Changing a minibinder against gamma-glutamylcyclotransferase

The target was gamma-glutamylcyclotransferase from Bacillota.

Target sequence: MENAIFVYGSLMTGFWNYDKSLNGHVKQVIPAKVRGSLYHLAHKGYPALISGDDWVYGEYMEVNNLEDLKPILNKIESYYGPNDPRNEYNHILMPIYNLENEVIGQAPVYHYNADLDVEFLNKRIYIPHGSWRQFMEEK

Starting binder: QSEEELVREIMAGMSPRERKIFRAFLRALKSNPDDRAPYRKAFFRLYRRLRRNKKTRRLLNRFFDKYGALFGRYFPFFKH

Predicted complex (target, then binder):
């Protein structure tokens, strides 16, 4: 629980930010999902999770020491601390579900702060199936 | 450090096959200056093809860091 995160973007296995930060520090990776709405930000090149009722797919990761990883992860996500108006993403505890719709715990998720992004409505690409991995793999 | 110098530095550590793949990505990067879906998917496919080699993965990570620092205001795709 305390040493767990949920990721849905470039911090997932097979992506560049996993290789830069999490690799070597992860004890377990479980395919998982959260409730929300998933977009690709065409103007930025990375995904945004906001509130919603869709399934958003990603990976639940048990890590060796989350507190040791937070400085690197927070820098990647431009998270400056609780309630900081500069936060591009907010670090929010969310219920995490396995693929069989069972809650497996709560974990921090980087939830996009769309209010800061004046281009969000014009440049977002909705991902109705909820998988950024699949979106990046499509032609 | 110029973009040309960075590219030359990174490619010096690559095999001829890897250089060919990386050059194709660089052409795509320059042809699509905004961060649109085809460009990001080309980058993802490049990364997947080259990340298996540990030395090459390290070179790509260095490219991401330096390119983002030098040109991030124009191409912010390496931030996240």
């Amino acid at each position: 629980m305390e040493n767990a995160i949920f990721v849905y973007g470039s911090l997932m296995t097979g992506f560049w930010n996993y290789d830069k930060s999490l690799n070597g520090h992860v004890k377990q990776v479980i395919p998982a999902k959260v409730r929300g709405s998933l977009y690709h930000l065409a103007h930025k090149g990375y995904p945004a999770l906001i509130s919603g009722d869709d399934w958003v797919y990603g990976e639940y990761m048990e890590v060796n020491n989350l507190e040791d990883l937070k400085p690197i992860l927070n820098k990647i996500e431009s998270y400056y601390g609780p309630n900081d108006p500069r936060n591009e993403y907010n670090h929010i505890l969310m219920p995490i579900y396995n693929l069989e719709n069972e809650v497996i715990g709560q974990a921090p998720v980087y939830h996009y702060n769309a209010d800061l992004d004046v281009e969000f409505l014009n440049k977002r690409i909705y991902i109705p199936h909820g998988s950024w991995r699949q979106f990046m793999e499509e032609k | 450090q110029s973009e040309e110098e960075l590219v030359r530095e990174i490619m010096a550590g690559m095999s001829p096959r890897e250089r060919k793949i990386f050059r194709a990505f660089l052409r795509a990067l320059k042809s699509n200056p905004d961060d649109r879906a085809p460009y990001r998917k080309a980058f993802f496919r490049l990364y997947r093809r080259l990340r298996r080699n540990k030395k090459t993965r390290r070179l790509l990570n260095r490219f991401f860091d330096k390119y983002g620092a030098l040109f991030g205001r124009y191409f912010p795709f390496f931030k996240h």

Every structure and binding effect I describe came from computation, and none was measured.

For the first mutant, F75K, the model expected binding to fall. The binder's F75 sat in a loop with no steady hold on the target, yet with lysine there the binder could not be placed reliably. The contacts did not explain this, though the ring may have supported the binder's own fold. The starting design remained the incumbent, the best so far.

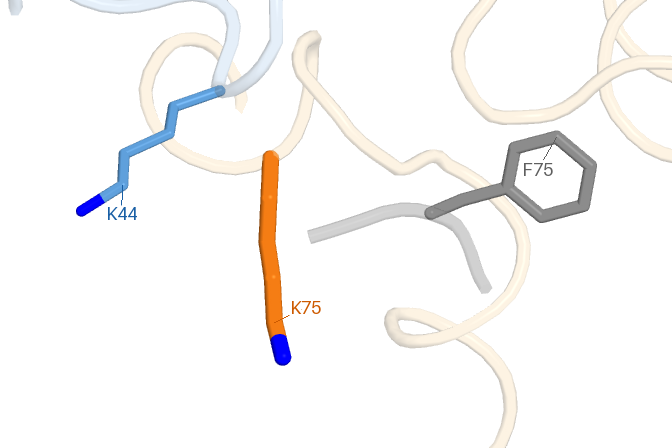
F75K overlaid on the earlier pose near target K44, with the old side chain gray, the new one orange and the target blue. The close-ups each come from a single predicted structure, whose polar contacts are dashed; the text follows the consensus of the predictions, so the two can differ.

After Y47L and H80L, the binder was predicted to hold the target more loosely than the incumbent did. Y47, in binder helix 3, had rested against target W16 and hydrogen-bonded to D19, while the binder's terminal H80 had hydrogen-bonded to target S10, I76 and E88. The mutant had no dependable pose. Leucine side chains cannot form hydrogen bonds, which may have mattered at either position.

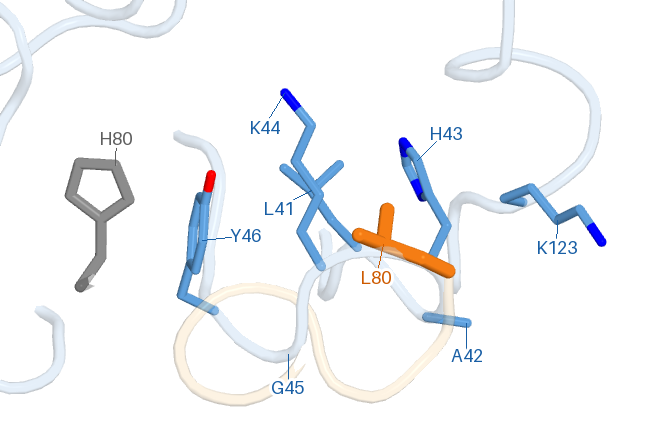
H80L overlaid on the earlier pose, with target residues including H43, K44, G45 and Y46.

If K41V was made, binding was likely to be poorer, by the model's estimate. K41, in binder helix 3, had lain along target F135, M136 and E138, hydrogen-bonding to the backbone of F135 and E138. Valine left the placement uncertain, presumably because it has neither the reach nor the donor group of lysine.

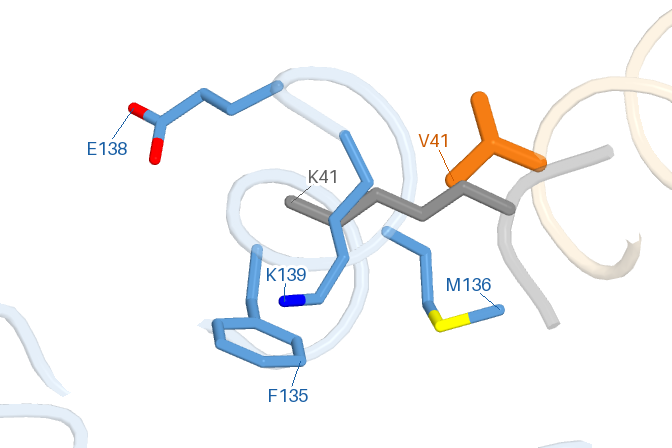
K41V beside target F135, M136, E138 and K139.

My guess from the prediction was that K41Q weakened binding. Glutamine is longer than valine and can donate hydrogen bonds, but it too gave no trustworthy pose. That suggested the target backbone around F135 preferred lysine's full length or its positive charge. The incumbent kept K41.

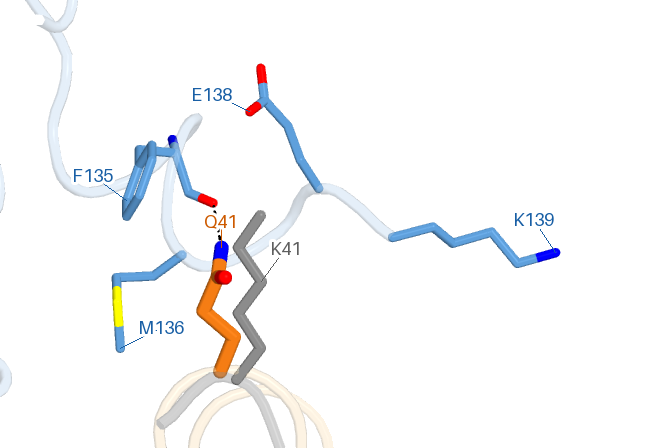
K41Q with target F135, M136, E138 and K139.

What the R40E and F77M mutant did to predicted binding, relative to the incumbent, was improve it greatly. In binder helix 3, R40 had leaned on target H40 and G45, whereas E40 hydrogen-bonded to that histidine. In the binder's loop, F77 had made no lasting contact, whereas M77 settled against target W16 and G45 and formed a backbone-to-backbone hydrogen bond with K44. Elsewhere, binder R45 gained a hydrogen bond to the backbone of target E138, and binder F43 left target W16.

Flexible methionine may have fitted where a rigid ring could not, and glutamate may have suited the histidine, but I could not divide the credit. Both changes went into the new incumbent.

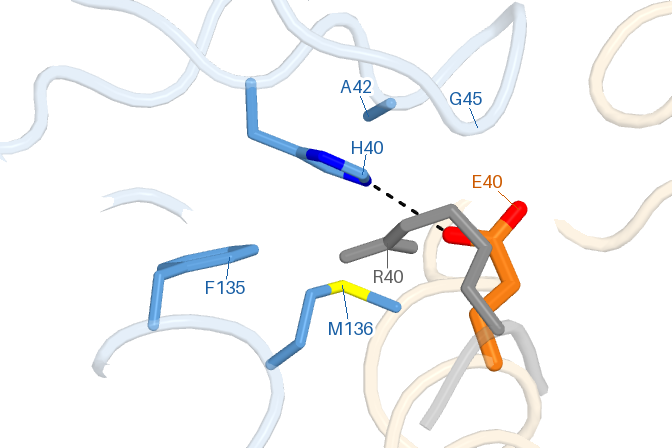
R40E among target H40, A42, G45, F135 and M136.

The computed verdict on D34A with R45N was that binding worsened. The binder's loop residue D34 had formed a salt bridge with target K123, and alanine only grazed that lysine and target A42. In binder helix 3, N45 lost arginine's bond to the backbone of target E138 and merely brushed M136 and E137. Either shortened side chain could have been responsible, and neither was kept.

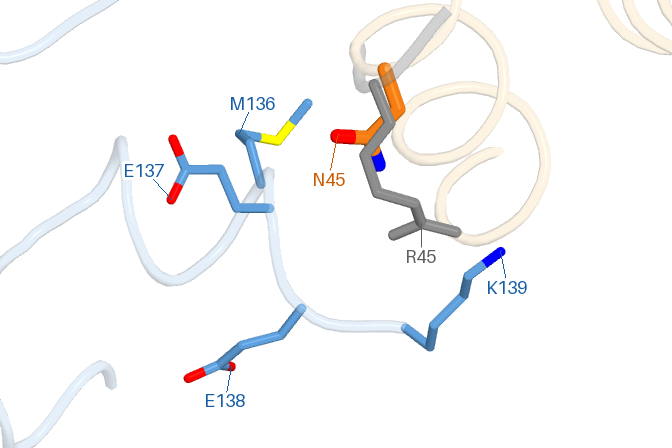
R45N beside target M136, E137, E138 and K139.

For F44L, F64L and D65F together, the model expected binding to fall steeply. F44, in binder helix 3, had nestled against target F15, M136 and E137. In helix 4, F64 had touched target W16, and binder D65 had formed a salt bridge with target K20. No reliable pose emerged. The loss of aromatic surface or of the charge pair could have accounted for that, and the incumbent stayed.

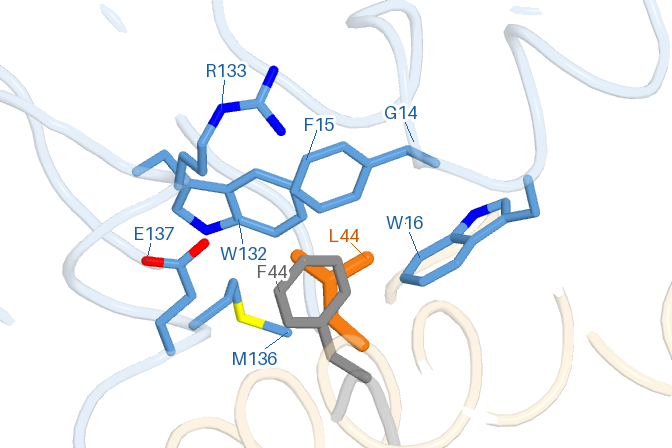
F44L overlaid on the earlier pose, with target residues including F15, W16, M136 and E137.

After R36I, R45N and R51N, the modelled grip was far looser than the incumbent's. All three arginines belonged to binder helix 3. R36 had only skimmed target A42, H43 and K44, but binder R45 had bonded to the backbone of target E138, and binder R51 had touched target G14 and paired with D19. The mutant could not be placed with confidence, perhaps because this helix needed long, positive side chains facing the target's acidic groups.

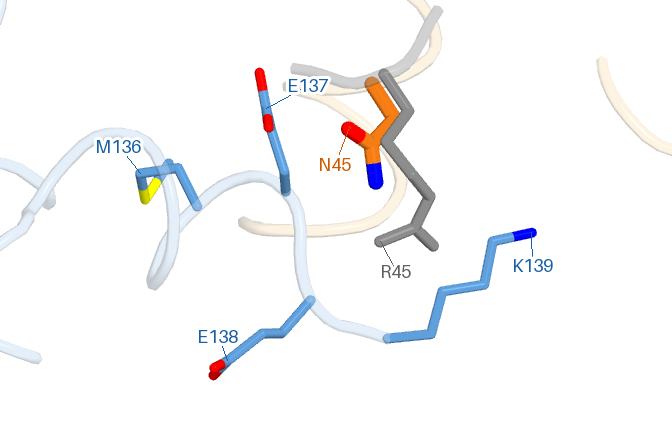
R45N near the target stretch from M136 to K139.

If K41E, F44A and M77K were made, binding was expected to be far poorer. These changes reversed the charge beside the backbone of target F135, removed the ring lying against target F15 and M136, and put a charge where the binder's loop met target W16. Each looked chemically costly, but without a credible pose I could not say which mattered most.

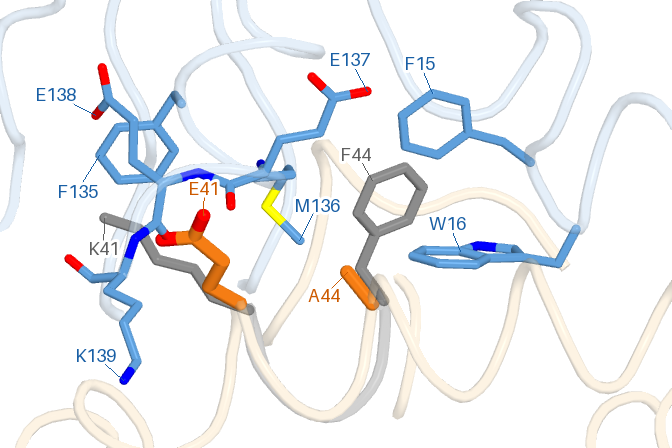
F44A and K41E overlaid on the earlier pose, with target residues including F15, F135, M136 and E137.

My guess, following the model, was that Y47F with R48H weakened binding severely. In binder helix 3, Y47 had lain against target F15 and W16 while hydrogen-bonding to D19, and binder R48 had formed a salt bridge with target E137. Phenylalanine lacks the hydroxyl, and histidine is shorter than arginine and mostly neutral. Both polar links were plausibly lost, although the mutant's pose was too uncertain to show it.

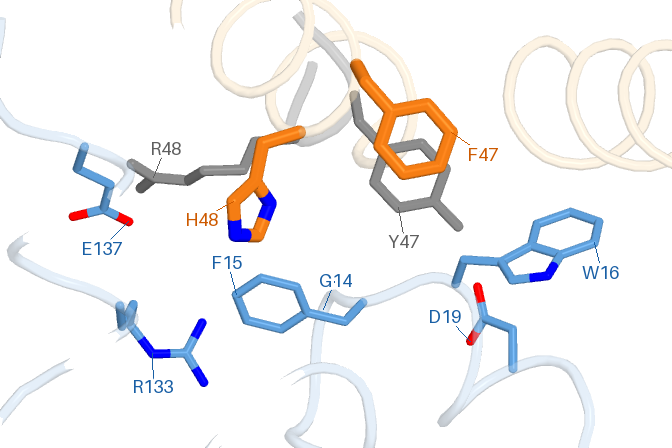
Y47F and R48H with target residues including F15, W16, D19 and E137.

What D34S did to computed binding was essentially nothing. Serine in this binder loop gave up the salt bridge with target K123 and found no steady replacement. The bridge therefore seemed dispensable, which cast suspicion on R45N in the earlier pairing with D34A, although alanine and serine need not behave alike. The incumbent retained D34.

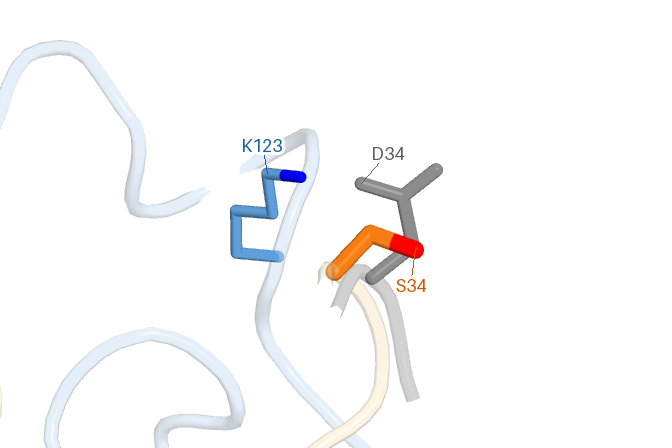
D34S beside target K123.

On Y47G, R48H and K79N, the predicted verdict was much worse binding. Glycine removed the binder's ring at target F15 and W16, along with the bond to D19, and may also have loosened binder helix 3. Histidine again replaced the arginine paired with target E137. The binder's loop residue K79 had only brushed target N17, I76 and S78, so I suspected the helix changes more, with no firm pose to confirm it.

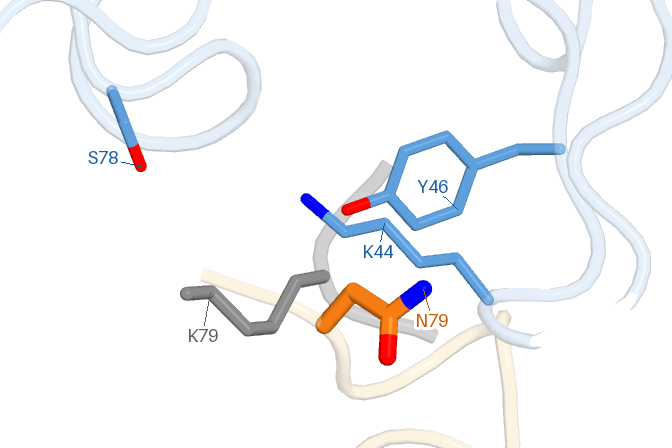
K79N with target K44, Y46 and S78.

For K41H with R45K, the model expected binding to drop. Binder H41 touched target K139 in place of F135 and M136, losing the backbone hydrogen bond, and binder K45 did not keep arginine's bond to target E138. Farther away, binder R48 lost its salt bridge to target E137, and binder N61 and F64 came away from target K20 and W16, respectively. New contacts from binder F43 to target W16 and from binder R51 to the backbone of target G14 apparently did not compensate. Shorter side chains may have shifted how helix 3 sat, and the incumbent stood.

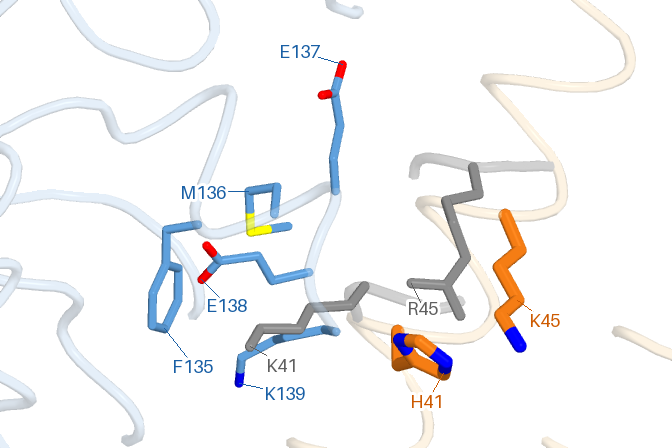
K41H and R45K along the target stretch from F135 to K139.

After A37I and F64D, the binder was predicted to hold on far more loosely than the incumbent. A37, in binder helix 3, had made only glancing contact with target I125 and F135, while F64 in binder helix 4 had rested on target W16. The mutant found no convincing placement. Isoleucine may have crowded its site, and aspartate would be a poor partner for a largely nonpolar indole ring.

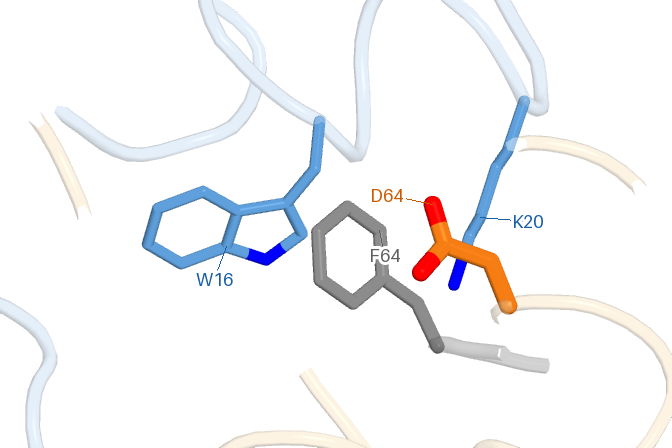
F64D beside target W16 and K20.

If F44R and R57A were made, the model judged that binding would be much poorer. The first put a charged group where the binder's ring had met target F15, M136 and E137. The second cut back a helix 4 side chain that had lain against target D19. The pose became unreliable, as it had in every mutant that replaced binder F44, though that residue was never changed alone.

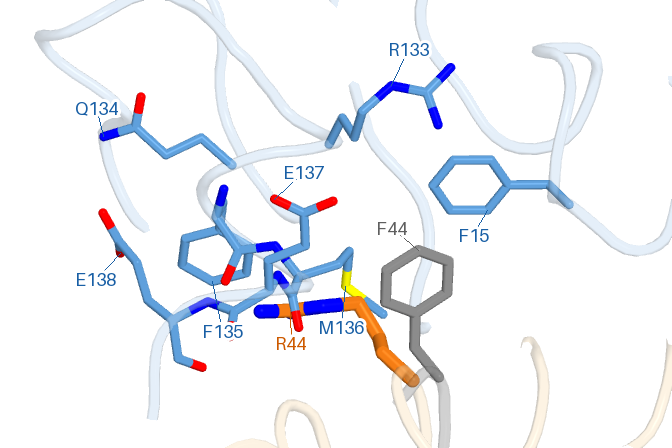
F44R overlaid on the earlier pose, with target F15 and the stretch from R133 to E138.

My guess from the computation was that F64L, G72D and K79R together strengthened binding. In binder helix 4, L64 kept the contact with target W16, while binder D72, like the glycine before it, had no steady partner on the target. In the loop, R79 turned lysine's faint contacts into a hydrogen bond with target S78 and a salt bridge with E88. The backbone of binder F78 also gained a hydrogen bond to target N17.

Arginine's broad, charged tip offered a plausible explanation, but no mutant isolated it. Leucine at binder position 64 was evidently tolerable here, making it a less likely culprit in its earlier combination with F44L and D65F. This mutant became the incumbent.

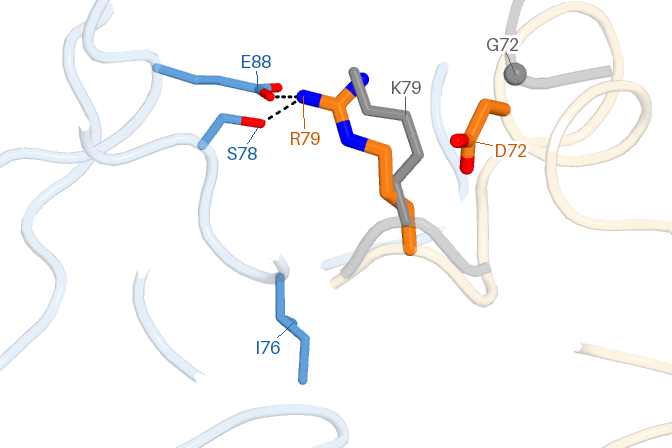
K79R and G72D with target I76, S78 and E88.

What N61L did to modelled binding, relative to that incumbent, was improve it. N61, in binder helix 4, had touched target K20, and leucine lay against both D19 and K20. Charged residues have nonpolar stems, and leucine probably covered these better than asparagine could. The gain came even though binder E40 lost its hydrogen bond to target H40 and binder D65 lost its salt bridge to target K20. L61 was carried forward.

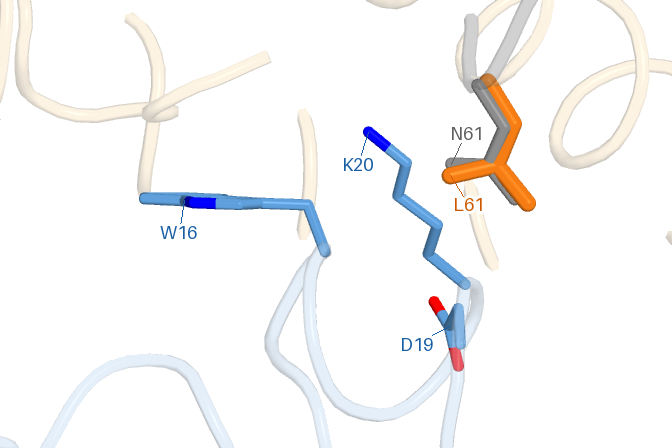
N61L beside target W16, D19 and K20.

The model's verdict on K30R, K41Q and F75K was that binding worsened sharply. Binder positions 30, in helix 2, and 75, in the loop, had no steady target contact before or after. Q41 kept the hydrogen bond to the backbone of target F135 and the contact with M136, but no longer nestled against F135. Binder M77 and F78 both left target W16, and binder L61 left target D19, although binder E40 now touched target G45 and the bridge from binder D65 to target K20 returned. K41Q and F75K had each been unfavorable alone in the starting design, so both may have contributed.

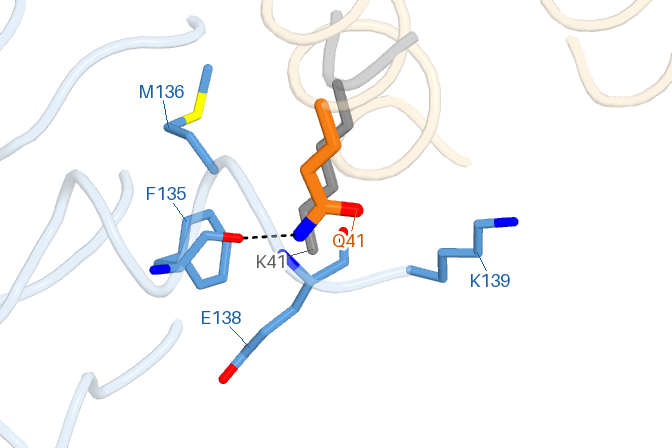
K41Q with target F135, M136, E138 and K139.

The best design overall was therefore the N61L mutant, which also carried R40E, F64L, G72D, F77M and K79R. It was predicted to bind far better than the start, with a confidently modelled interface.

Final binder: QSEEELVREIMAGMSPRERKIFRAFLRALKSNPDDRAPYEKAFFRLYRRLRRNKKTRRLLLRFLDKYGALFDRYFPMFRH

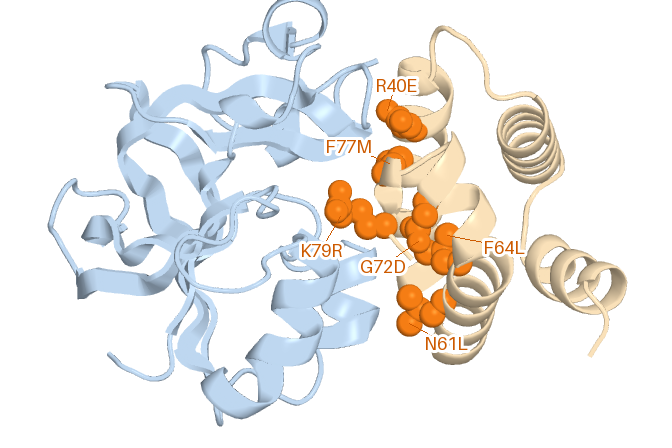
The whole final complex, with the target pale blue, the binder pale orange and the side chains that differ from the start as orange spheres.

So what did this target want? The predictions favored nonpolar cover around target F15 and W16, supplied by the binder's aromatic F43, F44, Y47 and F78 together with L64 and M77. Around that patch they favored lysine at binder position 41 for the backbone of target F135, the hydroxyl of binder Y47 and the charge of R51 for target D19, and arginine at binder position 48 for target E137. Leucine at binder position 61 suited target D19 and K20, arginine at binder position 79 ended up hydrogen-bonding to target Y46 and S78, and binder R45 seemed worth keeping. Of these positions, only 41 and 61 were tested alone, so the other preferences remained inferences.

The predictions argued against shortening the binder's K41, stripping arginines from helix 3, shrinking the aromatic residues at 44 and 47, or putting charges at 44, 64 and 77. They also disfavored lysine in place of binder F75, even though that ring made no steady contact with the target.